A methionine on a strand of the target, a rubredoxin-like domain-containing protein, offers a partner both its backbone for hydrogen bonding and its side chain for hydrophobic contact. A 69-residue minibinder is modelled against this site. All structures and binding effects here are computed predictions, not experimental measurements.

Target sequence: MAFYRCLICGEIYMGSKGPTNCPFCGAGDKYLISAEKWADENITMGELSDISRKNLKKALQLEVNNAPFYRNAMMNTKNIELQGIFKYLSKVEAEHASTLKKILRCEPPAPESGKEAAFSDDIENLKAAHKREKEAVAFYRQAAKEATEERVRKVFTALSEIESDHVALEADGLK

Starting binder: QEKFYLAKFYDAENDLYPTAYLIIDNGKEYVRIEWQNENGEDKVKIVEVPKGLTYKELVYIAYLEILKL

That methionine is target M14. The binder's first strand pairs with the target backbone at I12 and M14, while its first helix lies across target M1, F3, R5 and M14. Each variant mutates the parent, meaning the best binder so far.

Q: Binder loop residue A12 touches target Y13 and shares a backbone hydrogen bond with target M14, while binder Y17 rests on target F24. Is the A12I/Y17H variant a weaker or stronger partner?

A: Far weaker, it is predicted, and the parent stays. Isoleucine keeps the alanine's contacts, but histidine loses target F24. That lost aromatic contact may be responsible, though neither mutation is tested alone.

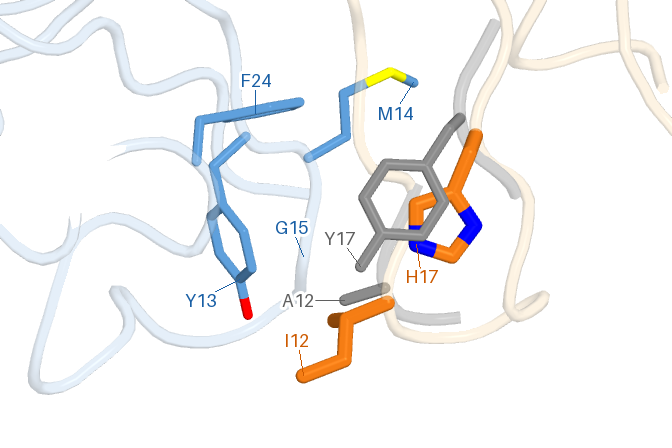
A12I and Y17H near target Y13, M14 and F24, with old side chains gray, new ones orange and target residues blue. Here and below, any dashes link polar atoms that lie close in one sampled model; the discussion ignores those that don't recur across predictions.

Q: Binder Y63, in the helix, lies against target F3 and M14. Briefly: Y63A and binding?

A: No real effect is predicted, so the parent stays. Alanine still touches target F3 but not M14, and binder K8 loses its salt bridge to target E11. Binder L67 now reaches target F3, perhaps compensating for the missing ring.

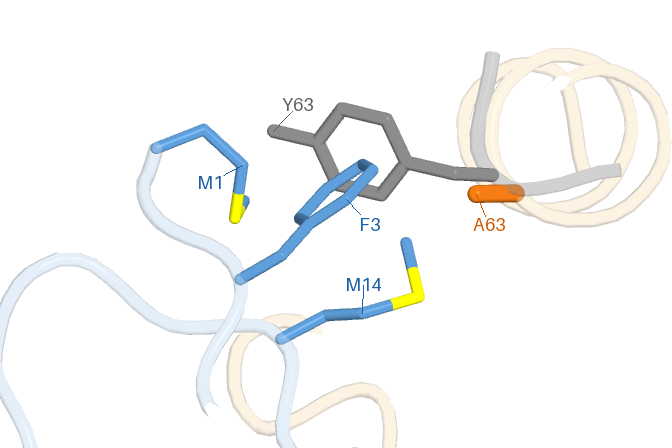
Y63A beside target M1, F3 and M14.

Q: Binder strand residue D11 grazes target M14, and helix residue V59 skims target F3, R5 and I12. Does D11M with V59I make the association less stable?

A: No, the modelled association becomes more stable, and this variant becomes the parent. Methionine still only grazes target M14, while isoleucine settles against target I12. Binder K8 loses its salt bridge to target E11, and binder Y60 leaves target F3. Fuller hydrophobic packing or removal of a charge beside a nonpolar patch could explain the gain, but the mutations cannot be credited separately.

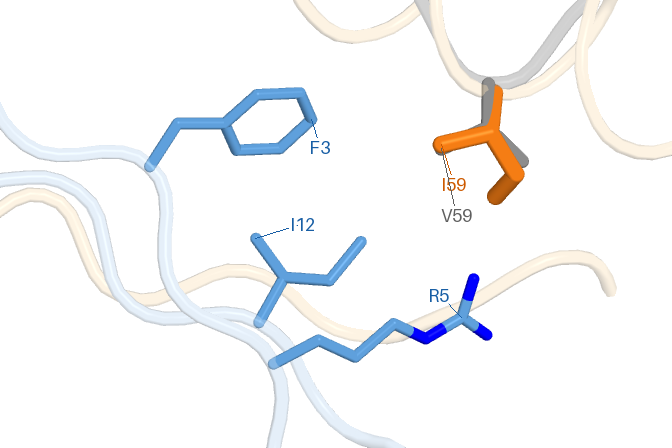
V59I beside target F3, R5 and I12.

Q: Binder D15 sits in a loop with no lasting target contact. Would you expect D15G to destabilise the complex?

A: No, predicted stability stays about the same, and the parent is kept. Glycine makes no lasting contact either, suggesting that this position lies outside the interface.

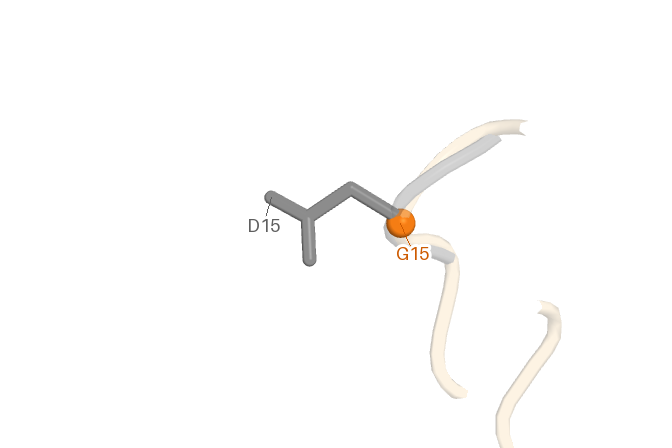
D15G, with no target residue near enough to draw.

Q: Binder F9 extends from the strand onto target I12 and M14. What does F9Q do to affinity?

A: It lowers predicted affinity sharply and is dropped. The variant cannot be placed reliably on the target. A polar amide is probably a poor substitute for a ring between hydrophobic side chains.

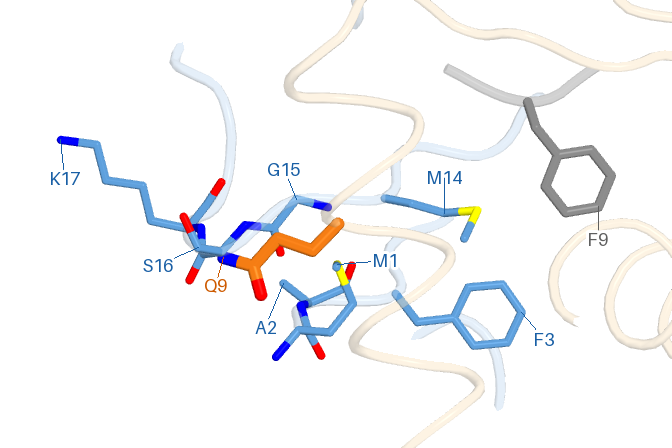
F9Q laid onto the parent's pose, with target residues including M1, F3 and M14.

Q: Would you expect F9M, replacing the same ring against target I12 and M14, to help the binder engage?

A: No, it is expected to hinder engagement greatly, so F9 stays. Methionine reaches both residues, but binder A7 and I59 lose target I12. Hydrophobicity alone seems insufficient here, and the flat, rigid ring may organise the packing around it.

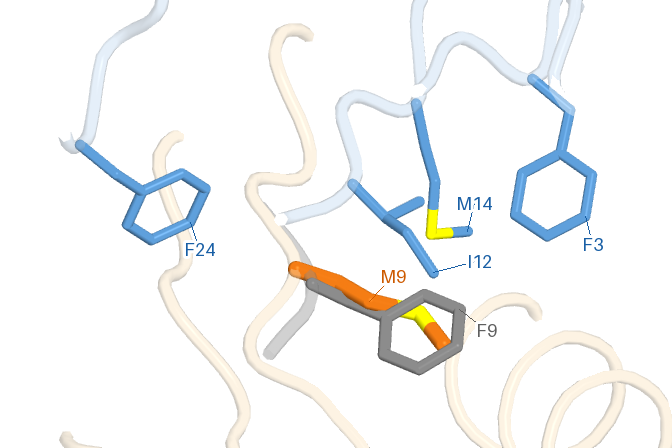
F9M among target F3, I12, M14 and F24.

Q: Binder Y10 pairs its backbone with target I12 and M14 and lays its ring against target Y13, P23 and F24. Binder Y55, in the helix, touches and hydrogen-bonds to target R5. Is Y10E/Y55I a weaker or stronger partner?

A: Far weaker by prediction, so both mutations are discarded. No dependable binding arrangement emerges. Putting a carboxylate into the aromatic patch is a plausible cause, though Y55I may contribute.

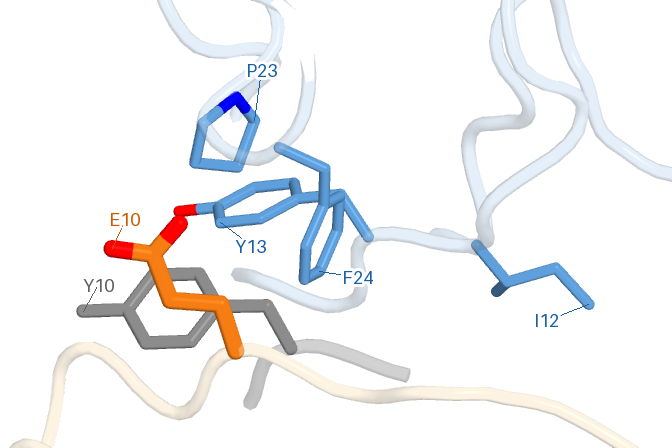
Y10E beside target I12, Y13, P23 and F24.

Q: The parent's Y55 still leans on target R5 and hydrogen-bonds to it. Briefly: Y55E and binding?

A: Predicted binding improves, and Y55E is carried forward. Glutamate forms a salt bridge with target R5, binder K56 hydrogen-bonds to the backbone of target E36, and binder Y60 regains target F3. The gain need not come from charge, since a smaller polar residue may simply let the helix settle better.

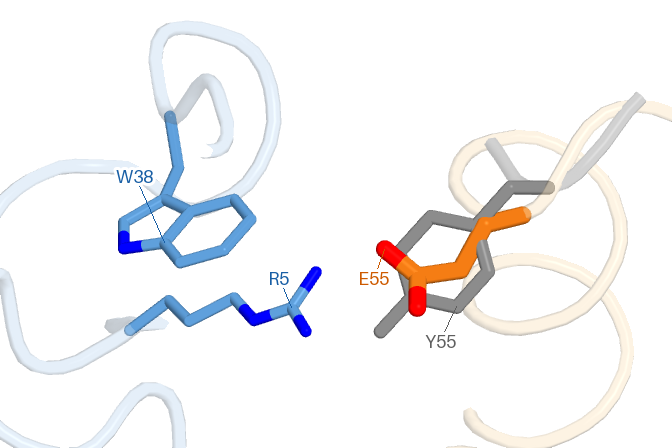
Y55E near target R5 and W38.

Q: Binder K8, on the strand, makes backbone hydrogen bonds with target E11 and I12, touches target E11 and F24, and forms a salt bridge with target E95. Does K8E make the association less stable?

A: No, computed stability is about the same, and the parent stays. Glutamate keeps the backbone bonds and the contact with target F24, but gives up the salt bridge and sits near the like charge of target E11. Binder I59 gains target R5 as binder Y60 loses target F3. Charge appears to matter little at this position.

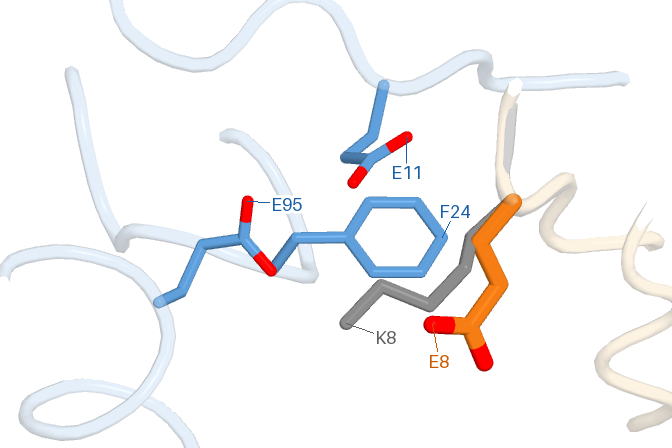
K8E among target E11, F24 and E95.

Q: Binder I59 rests against target I12. Would you expect I59F to destabilise the complex?

A: Yes, the modelled complex is greatly destabilised, so I59 stays. Phenylalanine touches target R5 and I12, but binder E55 loses its salt bridge and binder Y60 leaves target F3. The ring is probably too bulky for the helix to seat well.

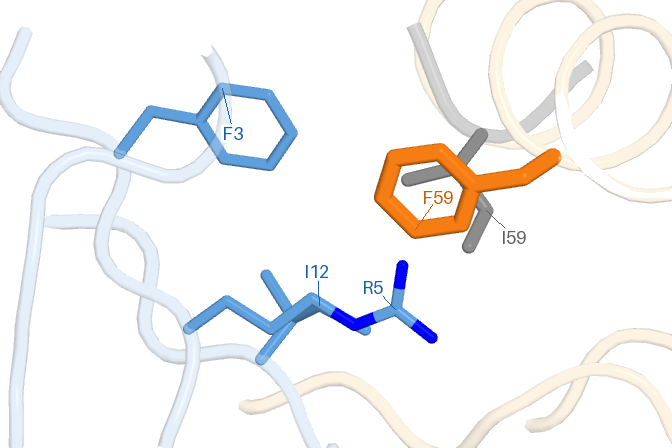
I59F beside target F3, R5 and I12.

Q: Binder A7 points its methyl group from the strand at target I12. What does A7R do to affinity?

A: It lowers predicted affinity steeply and is not kept. Arginine touches target E11 and I12 and hydrogen-bonds to the backbone of target G10, but approaches the target's positive R5 and K102. Binder E55, K56 and I59 lose their respective contacts with target R5, E36 and I12. Crowding and repulsion likely outweigh the new bond.

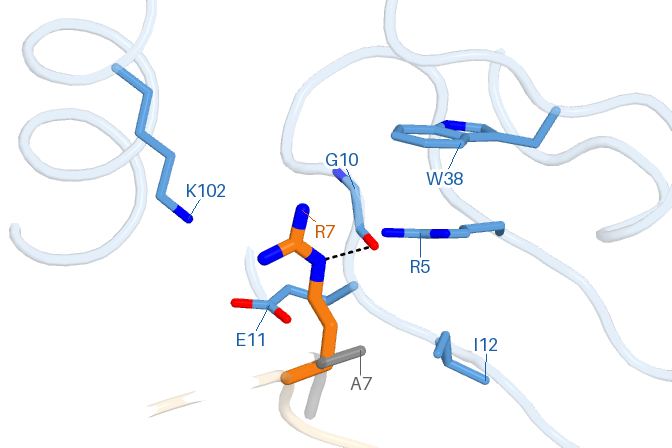
A7R among target R5, G10, E11, I12 and K102.

Q: Binder K8 lies along target E11 and F24 and pairs with the charge of target E95. Would you expect K8Y to help engagement?

A: No, it is predicted to hinder engagement, and K8 stays. Tyrosine still touches target E11 and F24 and pairs with target I12, but loses the backbone bond to E11 and the salt bridge. Binder E55 also loses its salt bridge, and binder I59 leaves target I12. A stiff ring may fit less well here than a flexible chain.

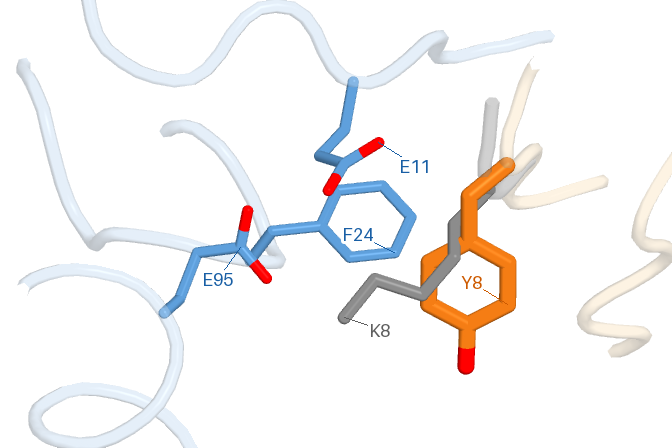
K8Y among target E11, F24 and E95.

Q: Binder E55 forms a salt bridge with target R5. Is the E55N variant a weaker or stronger partner?

A: Apparently neither, by prediction, so the parent stays. Asparagine only brushes target R5, which binder I59 now contacts. The salt bridge thus seems dispensable.

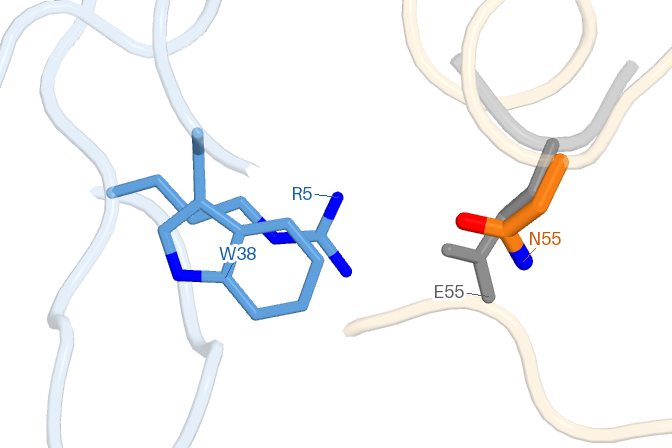
E55N near target R5 and W38.

Q: Binder I59 makes a nonpolar contact with target I12. Briefly: I59K and binding?

A: Predicted binding is severely impaired, and the mutation is dropped. The binder's placement becomes uncertain, plausibly because a long, charged side chain is costly to bury in this snug hydrophobic space.

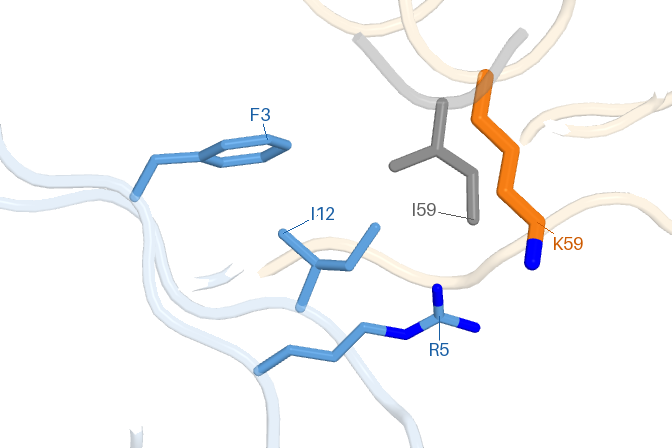
I59K beside target F3, R5 and I12.

Q: Binder Y60, in the helix, touches target F3. Does Y60R make the association less stable?

A: No, modelled stability is about the same, and Y60 is kept. Arginine trades the contact with target F3 for a salt bridge to target E36, apparently an even exchange.

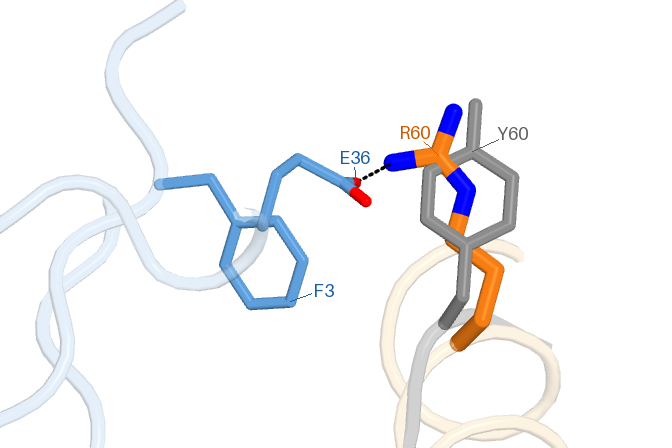
Y60R near target F3 and E36.

Q: Binder A7 nestles against target I12. Would you expect A7S to destabilise the complex?

A: Yes, the complex is predicted to be destabilised, so A7 stays. Serine makes only glancing contact with target R5, E11 and I12. This position seems to need a side chain that is nonpolar as well as small.

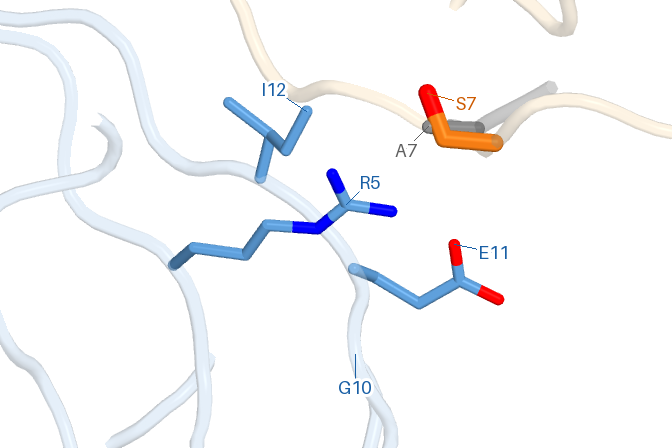
A7S among target R5, G10, E11 and I12.

Q: Binder E55 reaches the positive charge of target R5. What does the shorter E55D do to affinity?

A: Nothing meaningful; predicted affinity holds steady and the parent stays. Aspartate has no persistent target contact, suggesting that the earlier gain here owes more to removing tyrosine than to pairing charges.

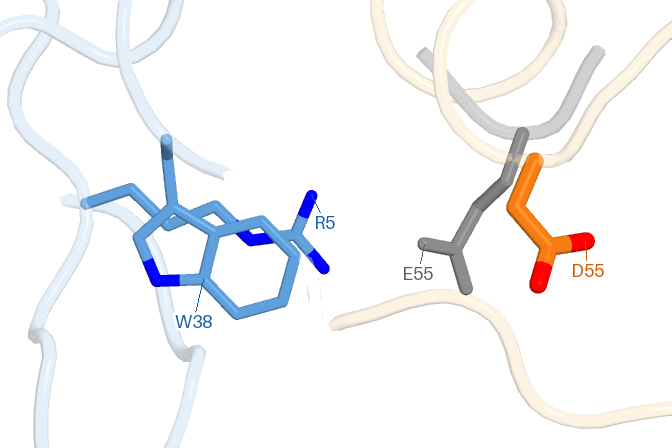
E55D near target R5 and W38.

Q: Binder M11, on the strand, only brushes target M14. Would you expect M11Y to help engagement?

A: Yes, it is predicted to help, and this variant becomes the parent. Tyrosine lies against target M1 and M14, and binder Y63 also gains target M1. Aromatic rings pair well with methionine, so the broad ring probably covers this patch more fully.

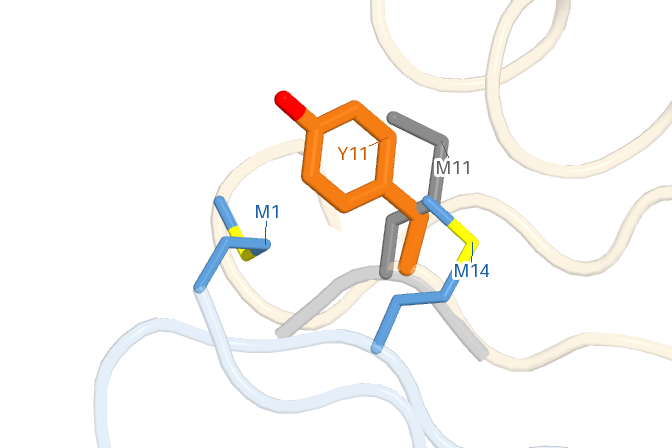
M11Y beside target M1 and M14.

The best design overall carries D11Y (by way of methionine), Y55E and V59I. It is predicted to bind far better than the start, with a confidently modelled interface.

Final binder: QEKFYLAKFYYAENDLYPTAYLIIDNGKEYVRIEWQNENGEDKVKIVEVPKGLTEKELIYIAYLEILKL

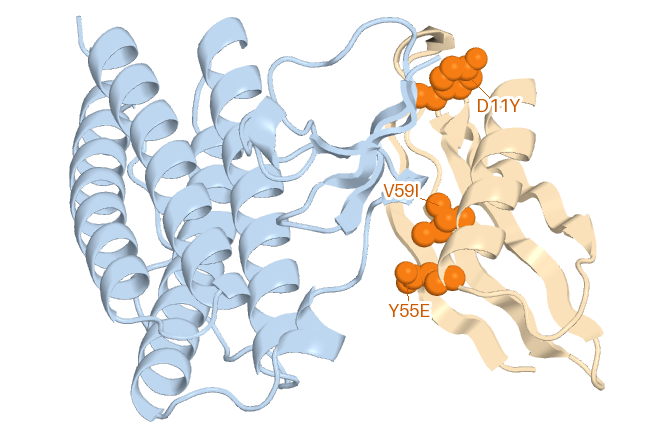
The final complex, with the target pale blue, the binder pale orange and side chains that differ from the start as orange spheres.

For this target, the predictions favor a binder strand that pairs with the backbone of target I12 and M14 and carries aromatic side chains: F9 over target I12 and M14, Y11 over target M1 and M14, and Y10 against target Y13, P23 and F24. Binder Y10 and Y17 both look worth keeping, though each is changed only alongside another mutation. Around target I12, close nonpolar fit is favored, with alanine at binder position 7 and isoleucine at 59.

Binder position 55 suits a modest polar residue, whether glutamate, aspartate or asparagine, and individual salt bridges seem to count for little. Binder positions 15, 60 and 63 tolerate the mutations tried, and position 8 accepts either charge. The predictions disfavor removing the ring at binder position 9, adding one at 8 or 59, and placing polar or charged side chains at 7 or 59 against target I12.